User: The target is an SNase-like protein from Klosneuvirinae: MSQDYHIIETEKELDACNFCPLFTMDGEVHLAKVIKCYDGDTIHCIFKHNGKYTTFHVRLYGYDSPEMKPSITISYEKRKQIKAKAQLAKKRLEDLILNKNVYLFCMEFDKYGRLLGKIKINLDDRQSVNDLMIEEGHGYAYFGGTKEDQLEN

The starting design is an 87-residue minibinder: QREEEERERFFRELKWMAAVFIIRIRSRFGKSLSEEKLARLERRFMREAERLLKEGPKRGGSEEDRAYFRARLERIFERALERFARQ

Predicted complex (target, then binder):
């Protein structure tokens, strides 16, 4: 009875929709618990969303850490070096944030469905964890394509 | 294109600033404030941010522009804080 009325009204509303923006969390800031680091730039964390604590797959914006599983087209010795650097980056990120409550400064979702963001351990920190990872040599900064910063690391 | 991307980045920074102010208010006043009051404050803050972005310099993104908007929004935050402290 009332359920049928709501279904019909919803269909009329949807039929009138020609364009809606994509869902984003851009500009949100959340106190989040980091529960897993996959590598030096990708994590899972928990924060409250729409009244429920929810796990988010988060990509730390602004840098690329070394690949945990380098391409097999790369020589064995280079793959070994890349993998070692990747494990150091992952370990450093874990030391900084794993199992801690942090502030996640949210951006949009990327094409893989990951939430892009920046992390601060303390709300008043001037430097994000993202920036610290770059500064310590655990990632390549994204500066519109400059290669020299990557080569020097 | 580049100018539009810079305005979007700047607006994101203003949204982050608003979110941080709400976190600080919630921390200072605890659960004495209802979620409804906090949502209204956040909406008011964001309306002022949007108004400032529309009425301010159209360049959007210079350090002077950021400082101008930051100072204006911080005054709104301080006035809201004073109002809550009196109640």
């Amino acid at each position: 009875m009332s359920q049928d009325y709501h279904i019909i009204e919803t269909e009329k509303e949807l039929d009138a929709c020609n364009f809606c923006p994509l869902f984003t969390m851009d500009g949100e800031v959340h106190l989040a618990k980091v529960i897993k680091c996959y590598d030096g730039d990708t994590i899972h964390c928990i924060f409250k969303h729409n009244g429920k604590y929810t796990t988010f797959h988060v990509r730390l914006y602004g840098y690329d850490s070394p690949e945990m599983k380098p391409s097999i087209t790369i020589s064995y010795e280079k793959r070994k070096q890349i993998k070692a650097k990747a494990q150091l980056a992952k370990k450093r990120l874990e030391d900084l944030i794993l199992n801690k409550n942090v502030y996640l400064f949210c951006m949009e979702f990327d094409k893989y469905g990951r939430l892009l963001g920046k992390i601060k351990i303390n709300l008043d920190d001037r430097q994000s964890v993202n920036d610290l990872m770059i500064e310590e040599g655990h990632g390549y900064a994204y500066f519109g394509g400059t290669k020299e910063d990557q080569l020097e690391n | 294109q580049r100018e539009e991307e810079e305005r979007e980045r700047f607006f994101r920074e203003l949204k982050w600033m608003a979110a941080v102010f709400i976190i600080r208010i919630r921390s200072r006043f605890g659960k004495s404030l209802s979620e409804e009051k906090l949502a209204r404050l956040e909406r008011r803050f964001m309306r002022e941010a949007e108004r400032l972005l529309k009425e301010g310099p159209k360049r959007g993104g210079s350090e002077e522009d950021r400082a101008y908007f930051r100072a204006r929004l911080e005054r709104i935050f301080e006035r809201a804080l004073e109002r809550f402290a009196r109640q």

Where do they meet?

Model: The binder's first helix lies against target strands bearing Asp26, Gly27, Val29, Phe105, Cys106, Met107 and Glu108, and a loop bearing Leu123 and Asp124. All structures and outcomes here come from computation, not measurement. Each variant is compared with the parent sequence, the best design so far.

User: What do Trp16Asp, Leu38Phe and Arg72Gln do to the binder?

Model: Predicted binding is sharply reduced, and no reliable pose emerges. Binder Trp16 normally rests on target Gly27, Val29, Phe105, Cys106 and Met107, hydrogen-bonding to the Cys106 backbone. A small, charged aspartate probably suits this largely nonpolar patch poorly, though the other substitutions, away from the interface, may contribute.

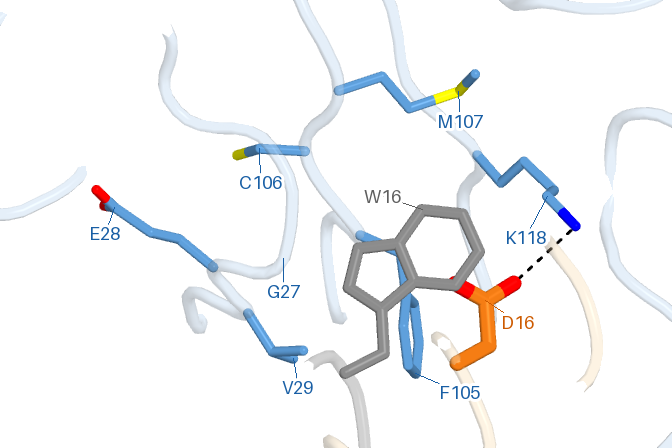
Trp16Asp near target Val29, Phe105 and Met107, with the old side chain gray, the new one orange and target residues blue. Here and below, any dashes link polar atoms that lie close in one sampled model; the discussion ignores those that don't recur across predictions.

User: What about Arg12Phe, Lys15Gln and Ala19Glu?

Model: This variant is far inferior by the score and docks differently. In the parent, Arg12 forms salt bridges with target Asp26 and Glu108, Lys15 pairs with Asp26, and Ala19 touches Val29. Now Phe12 lies against target Leu123 and Asp124, while Gln15 and Glu19 make no lasting contact.

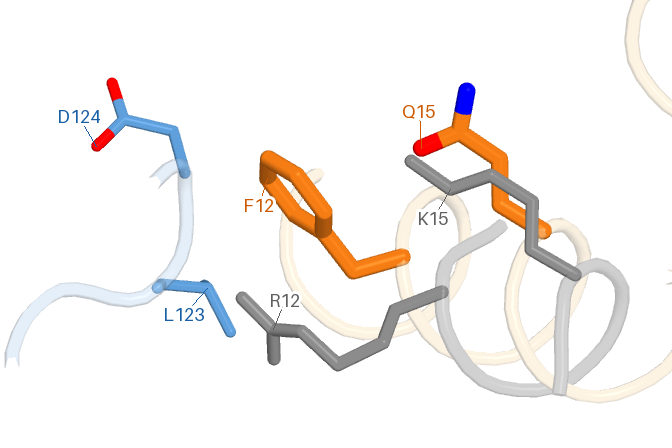
Arg12Phe and Lys15Gln with target Leu123 and Asp124, the old binder overlaid on the new pose.

User: And Arg12Gln, Trp16Phe and Ala19Met?

Model: A much weaker binder is expected, with no dependable placement. Gln12 lacks arginine's charge, Phe16 lacks tryptophan's hydrogen-bond donor, and Met19 adds bulk by target Val29. Any of these could be responsible.

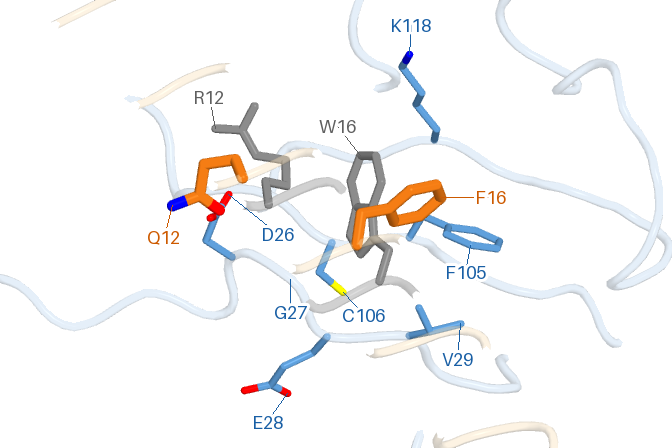
Trp16Phe and Arg12Gln overlaid on the parent's pose, near target Asp26, Val29 and Phe105.

User: How does Val20Met fare?

Model: Predicted binding is essentially unchanged. Methionine meets target Phe105 and Leu123 as valine does, suggesting room for a longer, flexible hydrophobic side chain. Binder Lys15 loses its packing against Asp26, and the parent stays.

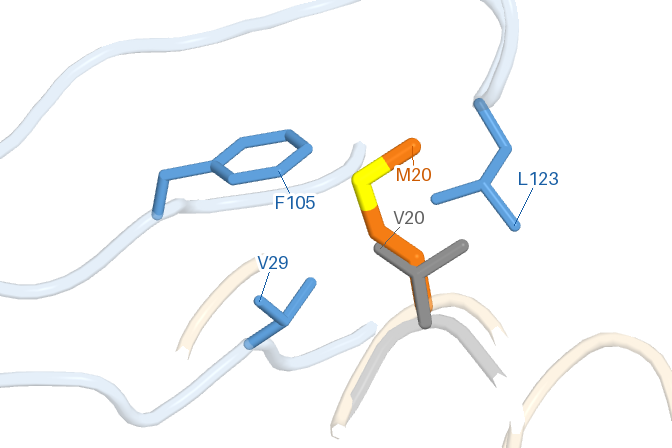
Val20Met beside target Val29, Phe105 and Leu123.

User: What happens with Lys15Arg?

Model: The score is about level, so lysine is retained. Arginine preserves the salt bridge to target Asp26, the hydrogen bond to its backbone and the contact with Gly27. Either positive side chain seems to serve.

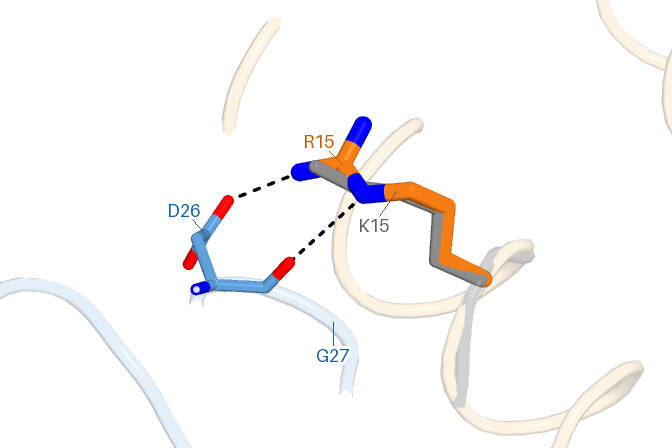
Lys15Arg beside target Asp26 and Gly27.

User: What about Glu6Leu, Arg9Lys and Arg24Lys?

Model: Predicted binding is improved, and this becomes the parent sequence. Lys24 keeps arginine's salt bridge to target Asp124 and adds packing against Leu123, although binder Lys15 loses its hydrogen bond and packing with Asp26. Positions 6 and 9 make no stable target contact. The new packing may help, but no substitution is tested alone.

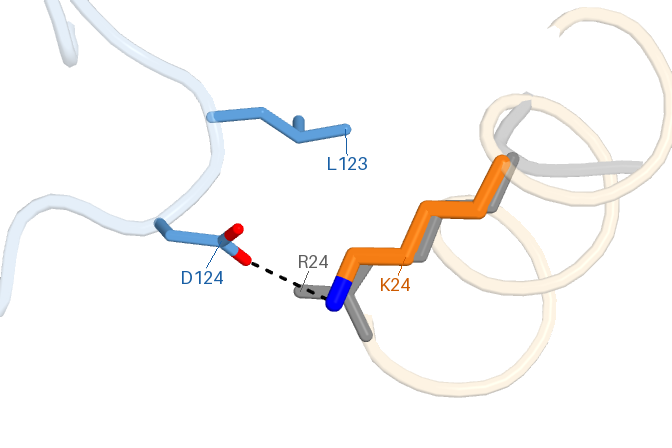
Arg24Lys beside target Leu123 and Asp124.

User: And Arg12Glu, Ala19Arg and Val20Trp?

Model: Together they are predicted to diminish binding greatly, leaving the pose uncertain. Glu12 would face the target's acidic Asp26 and Glu108, while Arg19 and Trp20 might crowd the nonpolar surface that alanine and valine cover.

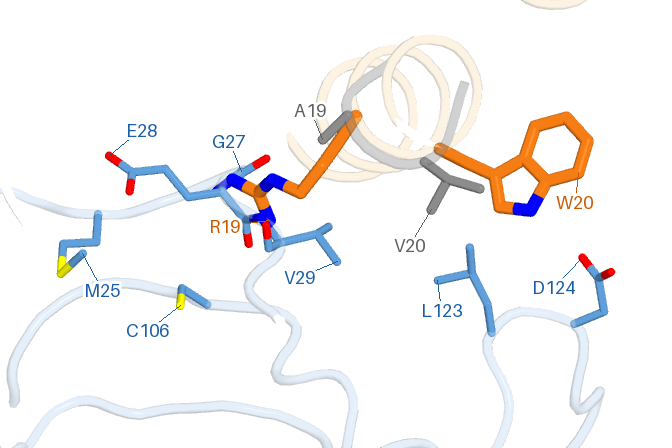
Val20Trp and Ala19Arg overlaid on the parent's pose, near target Val29 and Leu123.

User: What do Glu5Arg, Trp16Gln and Ser27Gln do?

Model: The variant is inferior by the score. Gln16 still touches target Gly27, Val29 and Phe105, hydrogen-bonds to the Cys106 backbone and gains a backbone-to-backbone bond with Gly27, but no longer packs against Cys106 or Met107. Binder Gln27 gains a hydrogen bond to target Tyr103, and Arg5 touches nothing consistently. Binder Lys15 trades its Asp26 salt bridge for a backbone bond. The added hydrogen bonds perhaps cannot replace the lost ring and ion pair.

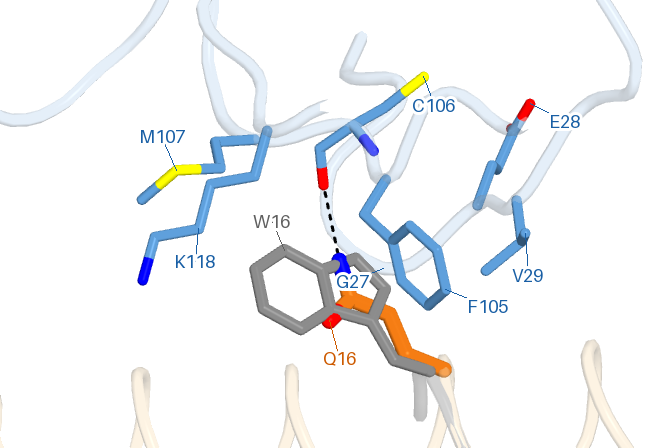
Trp16Gln among target Gly27, Val29, Phe105, Cys106 and Met107.

User: How about Trp16Tyr, Ile23Glu and Lys24Arg?

Model: Predicted binding is heavily reduced, and the model cannot place the binder with confidence. Tyrosine reshapes the ring at 16, and Glu23 puts charge where isoleucine covers target Val29, Tyr103 and Leu123. Both are likelier causes than Arg24, which the starting design accommodates.

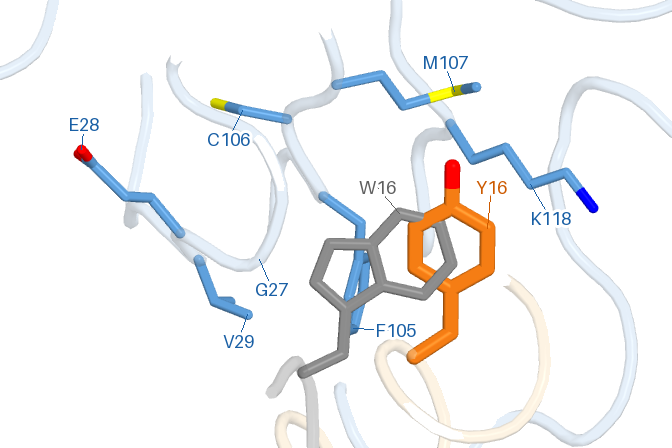
Trp16Tyr near target Val29, Phe105, Cys106 and Met107.

User: And Glu5Arg alone?

Model: It is predicted to boost binding and is carried forward. Neither residue contacts the target steadily, but binder Lys15 regains its hydrogen bond to the Asp26 backbone. Extra positive charge may suit this acidic site from a distance. The result suggests Arg5 is not what hurts the Gln16 variant.

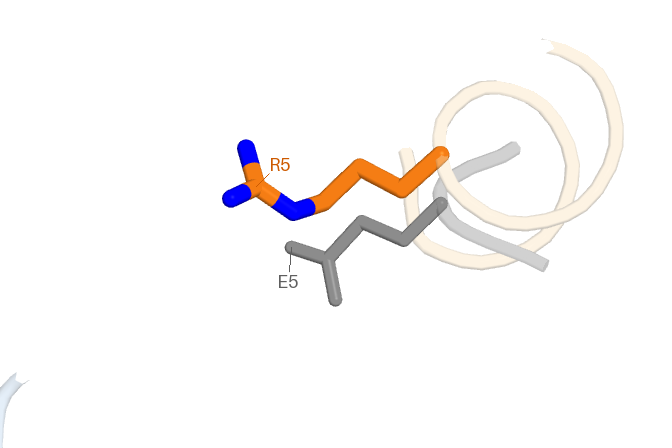
Glu5Arg, with no target residue close enough to show.

User: What does Arg7Val do?

Model: A weaker binder is expected. Position 7 stays off the target, yet binder Lys15 loses its backbone bond to Asp26. Reduced positive charge or valine's poorer helix propensity could matter.

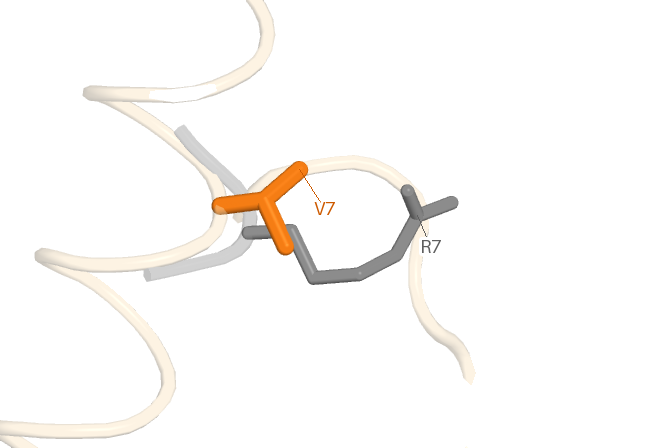
Arg7Val, with no target residue near enough to draw.

User: What about Glu3Gly, Val20Ala and Arg59Ala?

Model: Predicted binding is reduced. Ala20 still touches target Leu123 but no longer reaches Phe105. That is a plausible cause, although the other substitutions, both outside the interface, could act indirectly.

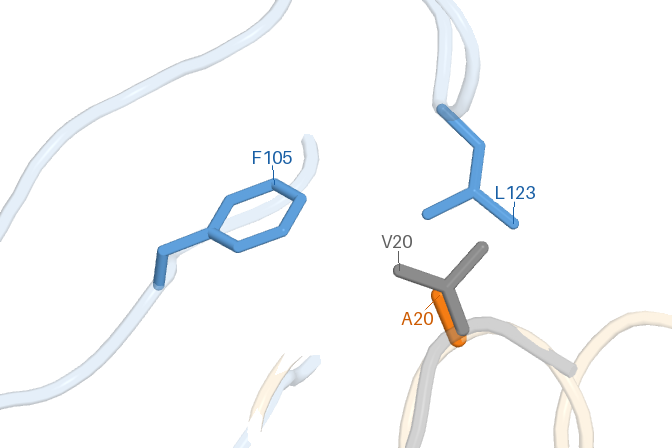
Val20Ala facing target Phe105 and Leu123.

User: And Val20Ala with Ser32Asn and Lys58Glu?

Model: This combination scores far below the parent. Ala20 again loses target Phe105. Binder loop positions 32 and 58 have no regular target contact, so the contacts leave the larger drop unexplained.

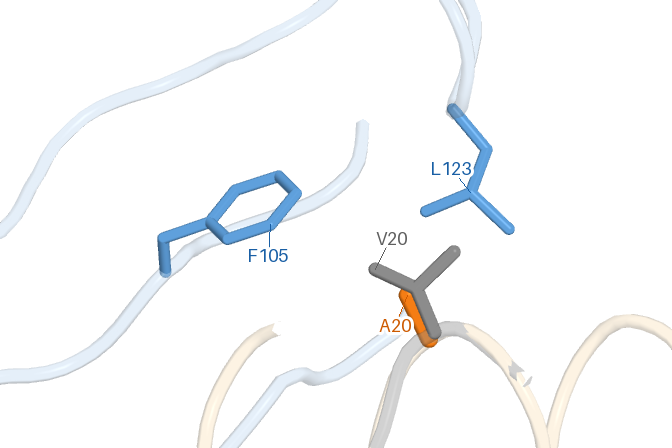
Val20Ala beside target Phe105 and Leu123.

User: How does Glu8Arg fare?

Model: Predicted binding is much the same, and the parent stays. Glutamate makes no persistent contact, and arginine only grazes target Glu152. Added positive charge evidently does not help everywhere.

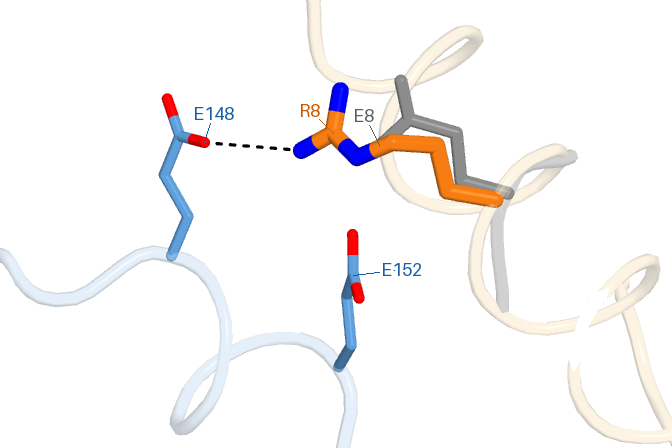
Glu8Arg near target Glu148 and Glu152.

User: What about Lys15Gln, Ala19Ser and Lys24Ser?

Model: They are predicted to weaken binding severely, with no trustworthy pose. The charges that pair with target Asp26 and Asp124 disappear together, and a polar serine replaces the alanine against Val29. Their individual effects cannot be separated.

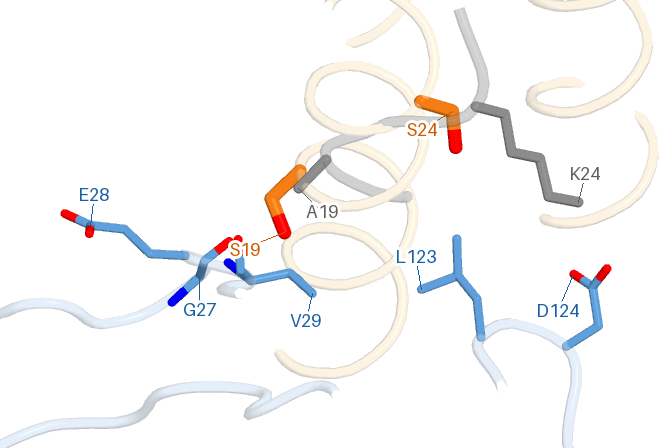
Lys24Ser and Ala19Ser overlaid on the parent's pose, near target Val29, Leu123 and Asp124.

User: And Lys15Met?

Model: It is inferior by the score. Methionine keeps the contact with target Gly27 but loses the salt bridge and hydrogen bond to Asp26. Since arginine is tolerated here, a charged tip appears to matter beyond length alone.

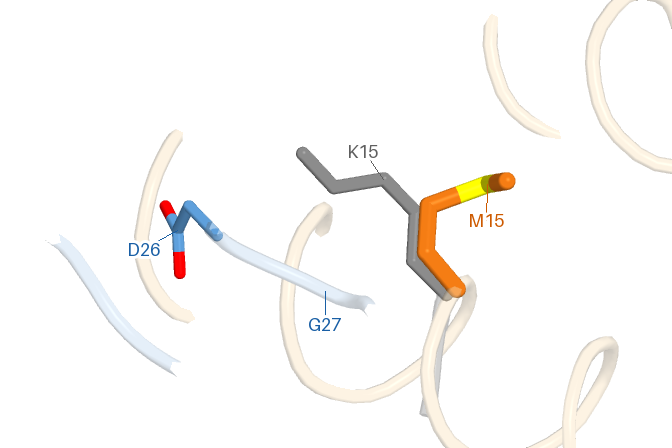
Lys15Met beside target Asp26 and Gly27.

User: What does Arg12Glu do by itself?

Model: Predicted binding falls steeply. The salt bridges to target Asp26 and Glu108 give way to negative charges close together, probably repelling one another. Packing against Met107 also goes, as does binder Lys15's backbone bond to Asp26.

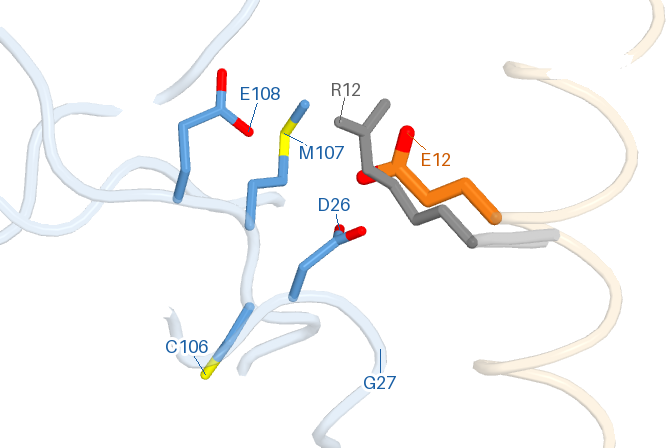
Arg12Glu near target Asp26, Met107 and Glu108.

User: What about Lys31Pro?

Model: It is expected to give a weaker binder, even though binder Lys9 gains a salt bridge to target Glu152. Neither residue at this loop position holds a target contact, so the contacts offer no explanation. Proline may constrain the loop unfavorably.

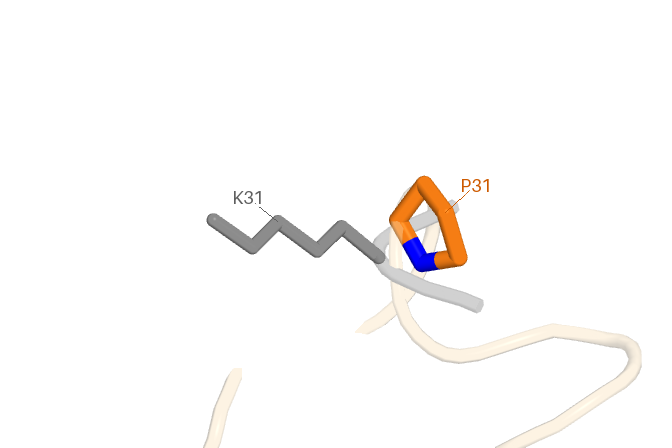
Lys31Pro, with no target residue close enough to show.

User: And Val20Pro?

Model: Predicted binding is diminished. Proline retains target Leu123 but loses Phe105. Binder Trp16 gains target Lys118 while losing Val29, and binder Lys15 loses its Asp26 salt bridge. Proline cannot donate a backbone hydrogen bond, so helix distortion could explain these wider shifts.

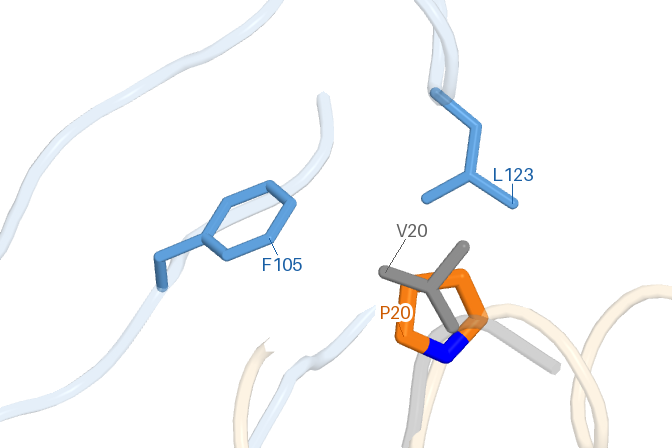
Val20Pro beside target Phe105 and Leu123.

User: Which design is best overall?

Model: The one carrying Glu5Arg, Glu6Leu, Arg9Lys and Arg24Lys is superior to the start by the score, with a confidently modelled interface.

Its sequence is: QREERLREKFFRELKWMAAVFIIKIRSRFGKSLSEEKLARLERRFMREAERLLKEGPKRGGSEEDRAYFRARLERIFERALERFARQ

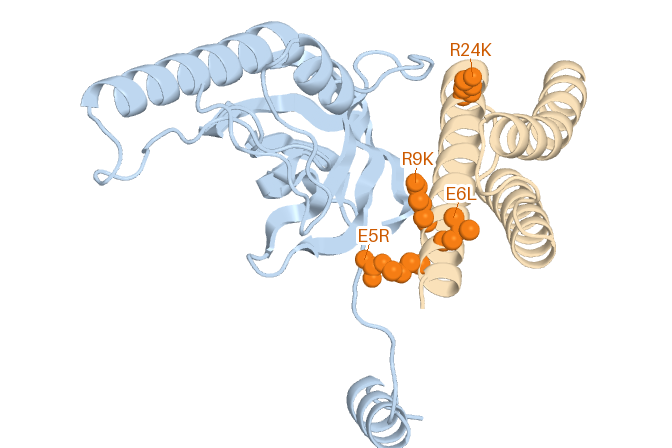
The final complex, with the target pale blue, the binder pale orange and side chains that differ from the start as orange spheres.

User: What does this target want from a binder?

Model: The predictions favor a helix with a hydrophobic center flanked by positive charges. In the center, Trp16 covers the target's surface around Phe105 and bonds to the Cys106 backbone. Ala19 and Ile23 meet target Val29, with Ile23 also reaching Tyr103 and Leu123. Every replacement at these binder positions scores lower, though always alongside other substitutions. Position 20 suits valine or methionine, which reach both Phe105 and Leu123.

On the flanks, the predictions favor Arg12 against target Asp26 and Glu108, lysine or arginine at 15 against Asp26, and Lys24 against Asp124. Arg5 helps without direct contact. They disfavor negative charge at 12, an uncharged residue at 15 and proline at 20 or 31, and, less certainly, shrinking position 20 or putting polar side chains in the hydrophobic center.